Minibinder substitutions against ThsB

The target was the Thoeris protein ThsB TIR-like domain-containing protein.

Target sequence: MKIFISYTTRDKIITRDFLSILEFELSDLGDIYIDLLHNHSKNKQARVANELQQADIFMLLSTDSIKNSPWVKWEIDTAKAIDLHGVTIHADASTNEFSIDEIRLTISGAIDKLVAARKAPPLSL

Starting binder sequence: DFDIDVDFDDNYSADMLAYRALLAAMRAYRRRNPGASRPALRAAFGALVRELLEQHPPDPRPDR

Folding the sequences together gives this model.
Amino acid sequence: MKIFISYTTRDKIITRDFLSILEFELSDLGDIYIDLLHNHSKNKQARVANELQQADIFMLLSTDSIKNSPWVKWEIDTAKAIDLHGVTIHADASTNEFSIDEIRLTISGAIDKLVAARKAPPLSL
Amino acid sequence: DFDIDVDFDDNYSADMLAYRALLAAMRAYRRRNPGASRPALRAAFGALVRELLEQHPPDPRPDR
């Protein structure tokens, strides 16, 4: 499973250190793409587009600053346009922190749904 | 990583305009092909990305 993580760093809730921890904690579930950590391309946005094309799961780490990020909005709209399976995780309203356990449960549920959908359709007997 | 583009008012960068045009073309493909499968959608998107990259072929550029 290839998992594309969409986020903004503008509200300082999501940091490089958090993303590094997140990548490690999710690595047993699939191949994690996080632009800040993995994009070393000369044409950075072309890499993002190619990773979206190849992804199985799109996960938005939703914070208040998402609405002010044109590139994150483009990623969301593109994921919808290519019918990419999407999930959204919100930061806790009281702590402004993300629960890694909640993220793992949500991704595991999305993987289970996709695996079930890839099995043979019901057969008439 | 995307934050530097958020300060633009109603003017997107040239890259943002190109990628928004790509998105519009993808939406047009879906309207013309309402039953398109996920593999077909991904193939169409990949072709559009390839066309965009061909407009920016590799050349000897400065270290920027």
């Amino acid at each position: 499973m290839k998992i594309f993580i969409s986020y903004t760093t503008r509200d300082k809730i999501i940091t490089r250190d958090f993303l590094s921890i997140l990548e490690f904690e999710l690595s047993d579930l699939g191949d994690i793409y996080i632009d800040l950590l993995h994009n070393h391309s000369k044409n950075k946005q072309a890499r993002v587009a190619n990773e979206l094309q190849q992804a199985d799961i799109f996960m938005l780490l939703s914070t208040d600053s998402i609405k002010n990020s044109p590139w994150v909005k483009w990623e969301i709209d593109t994921a919808k346009a290519i019918d990419l399976h999407g999930v959204t995780i919100h930061a806790d309203a009281s702590t402004n922190e993300f629960s890694i356990d909640e993220i793992r449960l949500t991704i595991s549920g999305a993987i289970d749904k996709l695996v079930a959908a890839r099995k043979a359709p019901p057969l008439s007997l | 990583d995307f934050d530097i583009d958020v300060d633009f008012d109603d003017n997107y960068s040239a890259d943002m305009l190109a990628y928004r045009a790509l998105l519009a073309a993808m939406r047009a493909y879906r309207r013309r092909n309402p039953g398109a499968s996920r593999p077909a959608l991904r193939a169409a998107f990949g072709a559009l990305v390839r066309e965009l990259l061909e407009q920016h072929p590799p050349d000897p550029r400065p270290d920027r």

All structures and binding outcomes described here were computed, not measured.

1. Changing binder aspartate 1 to glutamine and aspartate 3 to asparagine left predicted binding about the same. Neither acid, in the N-terminal loop, had held a steady target contact. In a shifted pose, Gln1 grazed target Asp35 and Asn3 rested against target Tyr7. The starting design remained the incumbent.

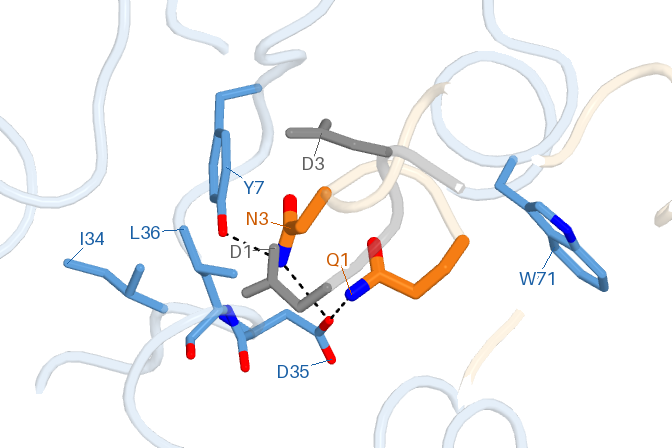
Asp1Gln and Asp3Asn near target Tyr7 and Asp35, with the old binder overlaid on the new pose, old side chains gray, new ones orange and target residues blue. The close-ups each come from a single predicted structure, whose polar contacts are dashed; the discussion ignores those that don't recur across predictions.

2. With binder tyrosine 19 changed to glutamine and phenylalanine 45 to leucine, the mutant was predicted to bind much like the incumbent, which stayed. In helix 1, Gln19 kept touching target Trp74 and hydrogen-bonded to target Gln45, but lost target Trp71 and Ala46. In helix 2, Leu45 gave up target Ala49 while still meeting Gln53, Thr78 and Ile82. New contacts from binder Tyr12 and Met16 to target Trp74 may have compensated.

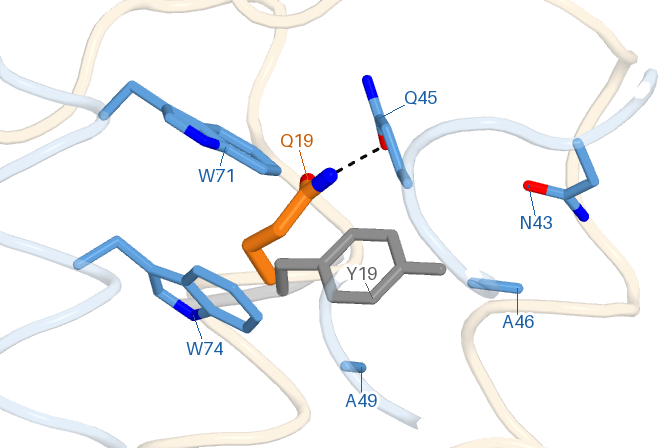
Tyr19Gln beside target Gln45, Trp71 and Trp74.

3. Substituting binder methionine 26 to valine and arginine 42 to lysine gave a mutant predicted to bind better, and it became the incumbent. In helix 1, Val26 touched target Ala81 where methionine had reached Ile82. In helix 2, Lys42 preserved the hydrogen bonds to the backbone of target Gln53 and Ala55 and also nestled against Gln53. Binder Arg30 gained a salt bridge to target Asp83. A closer fit around this patch was plausible, but neither substitution could be credited alone.

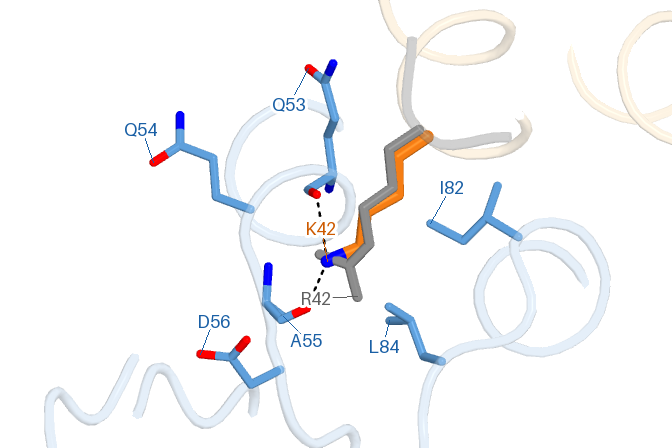
Arg42Lys with target Gln53, Ala55 and Ile82.

4. Binder arginine 30 to lysine and arginine 38 to alanine made little difference to predicted binding and were not kept. Lys30, in helix 1, reproduced the salt bridge to target Asp83 and the hydrogen bonds to the Lys80 and Ala81 backbone. Ala38, in helix 2, lost its own bonds to target Asp83, suggesting that one positive partner was enough for that acid.

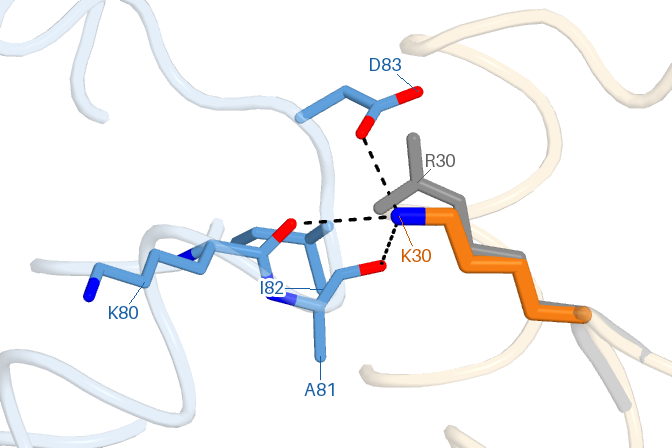
Arg30Lys beside target Lys80, Ala81 and Asp83.

5. The mutant carrying binder tyrosine 19 to tryptophan and alanine 47 to arginine was predicted to bind about as well as the incumbent and did not replace it. The larger ring stayed against target Gln45, Trp71 and Trp74 and reached Ala49, trading the hydrogen bond to Ala46 for simple packing. Binder position 47, in helix 2, made no lasting target contact either way.

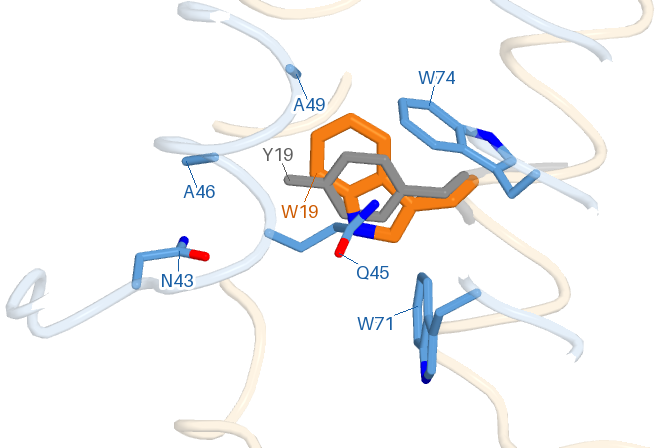
Tyr19Trp among target Ala46, Ala49, Trp71 and Trp74.

6. Changing binder phenylalanine 45 to glutamine and arginine 64 to asparagine was predicted to make binding worse, so both were dropped. Binder Gln45 hydrogen-bonded to the target Gln53 backbone but lost target Ala49, Trp74 and Thr78. At the C-terminus, Asn64 exchanged salt bridges with target Asp35 and Glu75 for contacts with Tyr7 and Thr9. A polar amide probably suited the largely nonpolar site around binder position 45 poorly, though the lost charge could also have contributed.

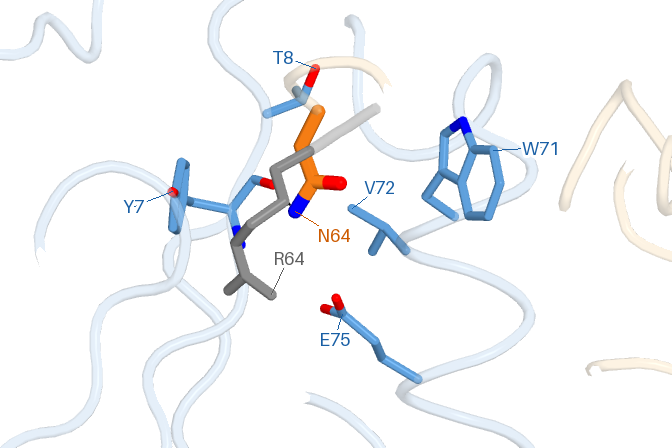
Arg64Asn near target Tyr7 and Glu75, with the old binder overlaid on the new pose.

7. Predicted binding hardly moved with binder phenylalanine 8 to leucine and phenylalanine 45 to leucine, and the incumbent stood. In the N-terminal loop, Leu8 stayed on target Pro70 and swapped Asn68 for Lys73. Leu45 lost target Ala49 and Trp74 but held Gln53, Thr78 and Ile82, so a smaller hydrophobic side chain appeared sufficient there.

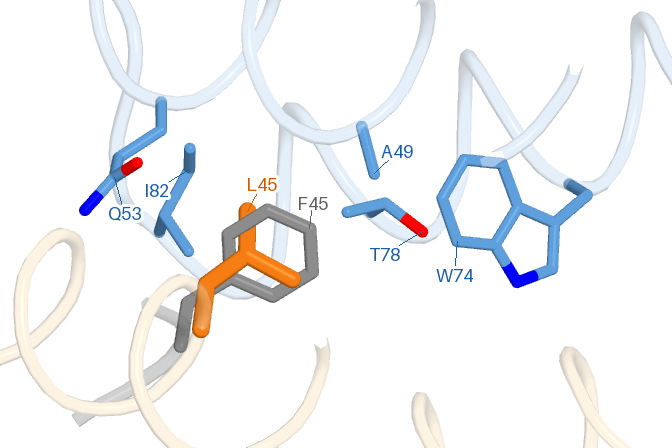
Phe45Leu facing target Gln53, Thr78 and Ile82.

8. Binder aspartate 63 to glutamate and arginine 64 to glutamine produced no clear change in predicted binding and were set aside. Neither new tail residue engaged the target consistently, so the salt bridges to target Asp35 and Glu75 were gone. Their apparent dispensability pointed to position 45 as the likelier cause of the decline in mutant 6.

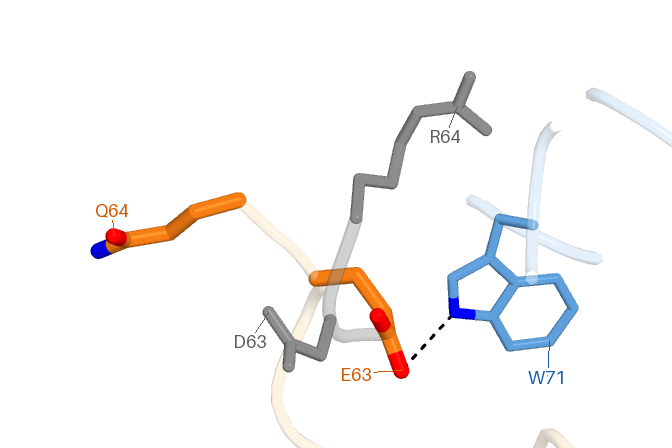
Asp63Glu and Arg64Gln with target Trp71, the old binder overlaid on the new pose.

9. The mutant with binder leucine 22 to isoleucine and glycine 46 to asparagine was predicted to bind worse and was discarded. Leu22, in helix 1, had only brushed target Trp74, and Ile22 lost even that. Asn46, in helix 2, pressed against target Gln53, while the backbone of binder Lys42 lost its hydrogen bond to that residue. Crowding where glycine had left room was one possible explanation, and altered packing within the binder was another.

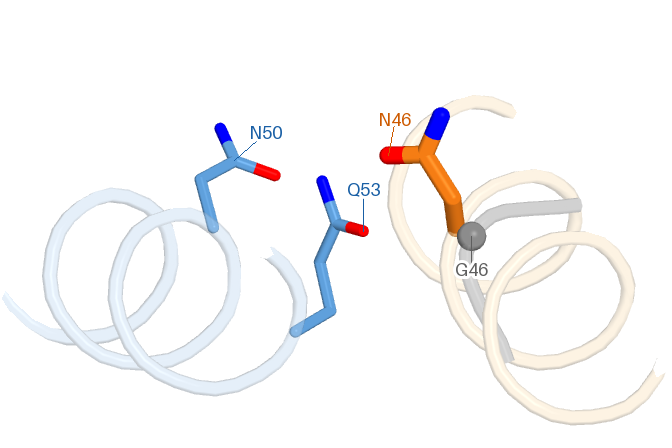
Gly46Asn next to target Asn50 and Gln53.

10. Binder arginine 20 to lysine and leucine 22 to glutamine, both in helix 1, gave worse predicted binding, and the incumbent was retained. Both positions only skimmed target Trp74 before and after, so their own contacts explained little. Elsewhere, binder Arg27 lost its salt bridge to target Asp77, and binder Lys42 loosened its hold on target Gln53. Leu22 may have been supporting the arrangement of the helices.

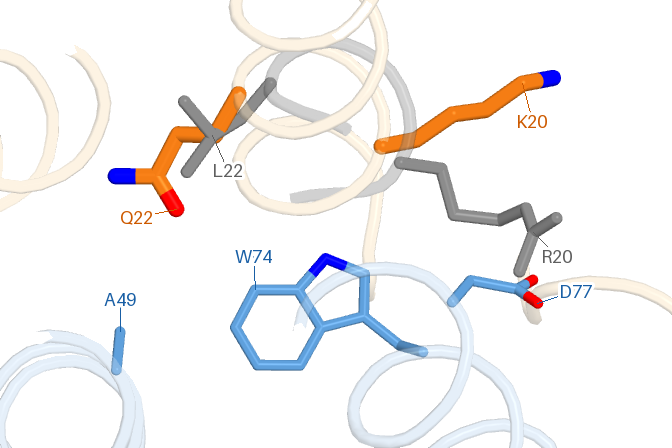
Arg20Lys and Leu22Gln near target Ala49, Trp74 and Asp77.

11. With binder tyrosine 19 changed to phenylalanine and lysine 42 to leucine, the mutant was predicted to bind worse and was not carried forward. Phe19 kept the packing against target Trp71 and Trp74 but could not hydrogen-bond to Ala46. Leu42 touched target Ile82 but had no side-chain donor for the backbone of target Gln53 and Ala55. Since other replacements of Tyr19 had lost the Ala46 bond without evident cost, removing the lysine seemed the likelier cause.

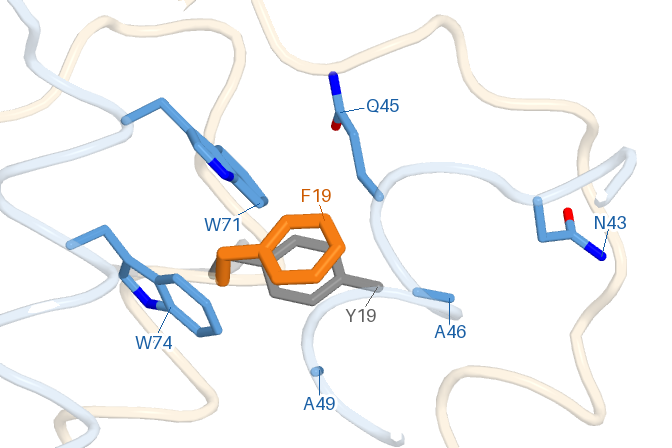
Tyr19Phe with target Ala46, Trp71 and Trp74.

12. Substituting binder phenylalanine 45 to leucine and leucine 53 to glutamine left predicted binding level with the incumbent, which stayed. Leu45 again held target Gln53, Thr78 and Ile82. Further along helix 2, the new glutamine touched target Ala46 as leucine had, suggesting that this contact tolerated a polar residue.

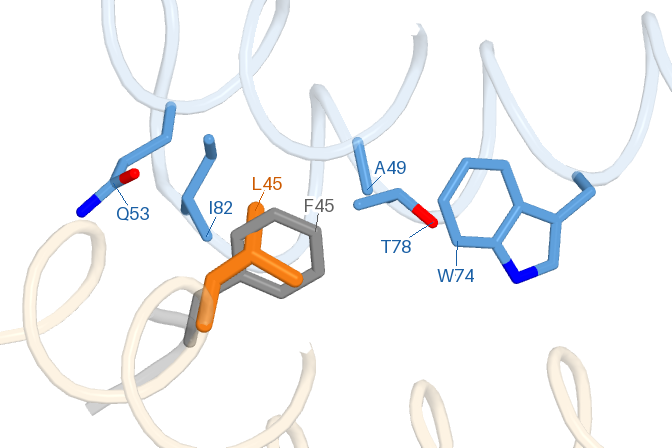
Phe45Leu amid target Ala49, Gln53, Trp74, Thr78 and Ile82.

13. Binder leucine 23 to valine and arginine 38 to threonine yielded similar predicted binding, and the pair was not adopted. Val23, in helix 1, still reached target Trp74, Asp77 and Thr78 despite being shorter. Thr38 could not form the salt bridge to target Asp83 but hydrogen-bonded to both its side chain and its backbone.

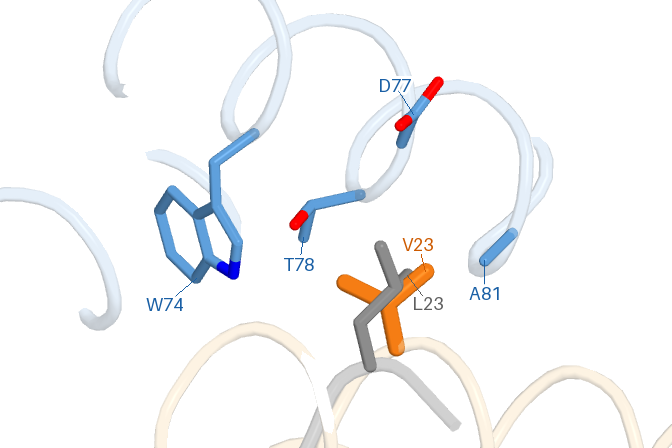
Leu23Val against target Trp74, Asp77 and Thr78.

14. The mutant with binder tyrosine 19 to tryptophan and valine 49 to leucine was predicted to bind neither better nor worse, leaving the incumbent in place. Trp19 once more spread across target Gln45, Ala46, Ala49, Trp71 and Trp74. Leu49, in helix 2, met only target Ala49, as valine had, so its extra bulk found no new partner.

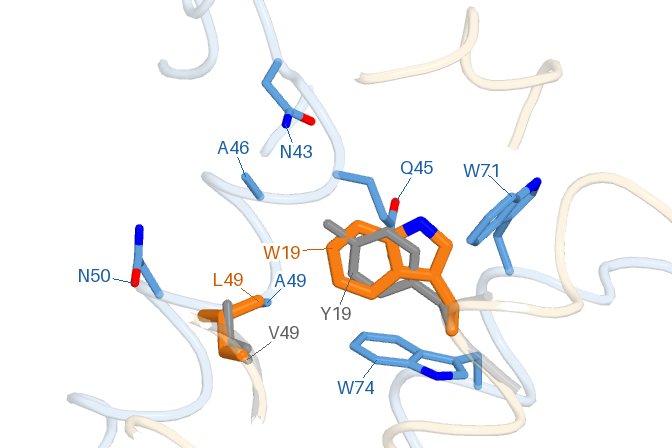
Tyr19Trp and Val49Leu around target Ala49, Trp71 and Trp74.

15. Changing binder leucine 41 to tyrosine and arginine 61 to tyrosine gave a mutant predicted to bind far worse, and it was rejected. Tyr41, in helix 2, still touched target Ile82. In the tail, where arginine had grazed target Lys44, Tyr61 lay against target Asp35, Asn39 and Lys44. Binder Val26 and Lys42 lost their packing against target Ala81 and Gln53, respectively. The bulky ring at 41 may have disturbed that region, but the contacts did not clearly account for so large a drop.

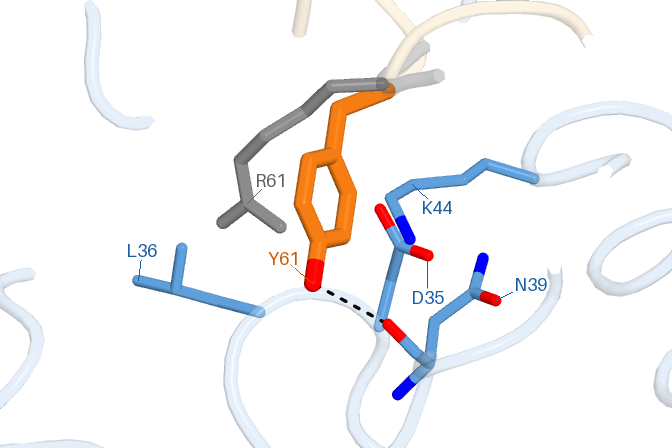
Arg61Tyr beside target Asp35, Asn39 and Lys44, with the old binder overlaid on the new pose.

16. Binder arginine 38 to threonine and valine 49 to histidine were together predicted to improve binding, and this mutant became the incumbent. The pose shifted, and Thr38 replaced the salt bridge to target Asp83 with a side-chain hydrogen bond, keeping the backbone one. His49 retained target Ala49, added Ala46 and hydrogen-bonded to Asn50, which neither valine nor leucine could do. Thr38 had brought no gain in mutant 13, hinting that histidine mattered, although neither substitution was tested alone.

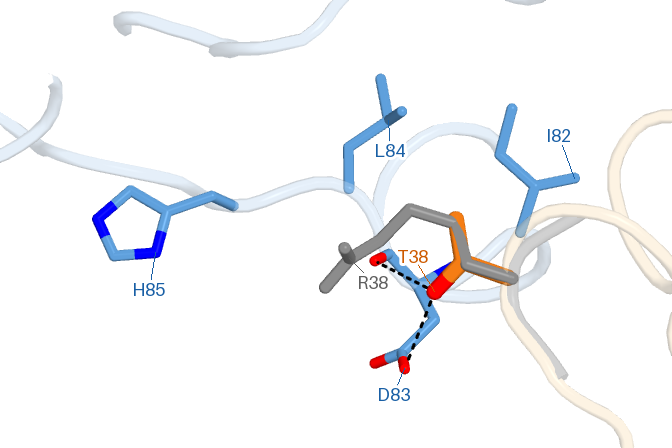
Arg38Thr with target Ile82, Asp83 and Leu84.

Mutant 16 was the best design overall and was predicted to bind better than the start, with a confidently modelled interface. It carried Val26 and Lys42 from mutant 3, plus Thr38 and His49.

Final binder sequence: DFDIDVDFDDNYSADMLAYRALLAAVRAYRRRNPGASTPALKAAFGALHRELLEQHPPDPRPDR

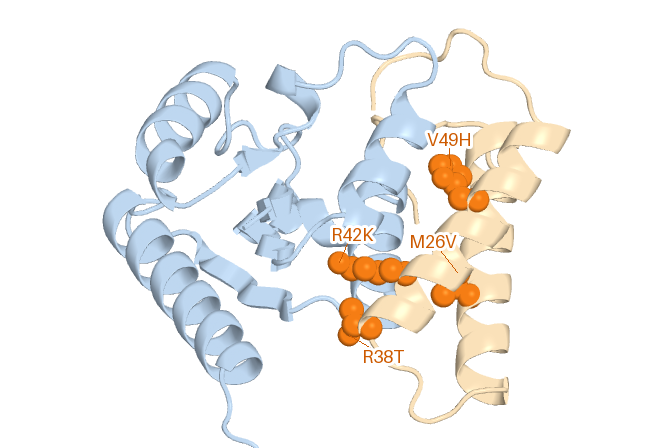
The final complex, with the target pale blue, the binder pale orange and side chains that differ from the start shown as orange spheres.

The predictions favored a largely hydrophobic contact surface with polar residues around it. In binder helix 1, Met16 and Tyr19 covered target Pro70, Trp71 and Trp74, with tryptophan or glutamine also tolerated at 19, while leucine or valine at 23 met target Trp74 and Thr78. In helix 2, position 45 suited phenylalanine or leucine against target Thr78 and Ile82. The best design also placed a compact Val26 on target Ala81 and Leu41 on target Ile82.

Among the polar contacts, the models favored lysine at binder position 42 for the backbone of target Gln53 and Ala55, and histidine at 49 for target Asn50. They retained Arg27 opposite target Asp77 and a positive residue at 30 opposite target Asp83, with threonine sufficient at 38. Substitutions at the ends of the chain brought no predicted gain. The changes to avoid, each seen only in paired substitutions, were a polar residue at 45, a hydrophobic one at 42, replacement of Leu22 or Gly46, and above all tyrosines at 41 and 61 together.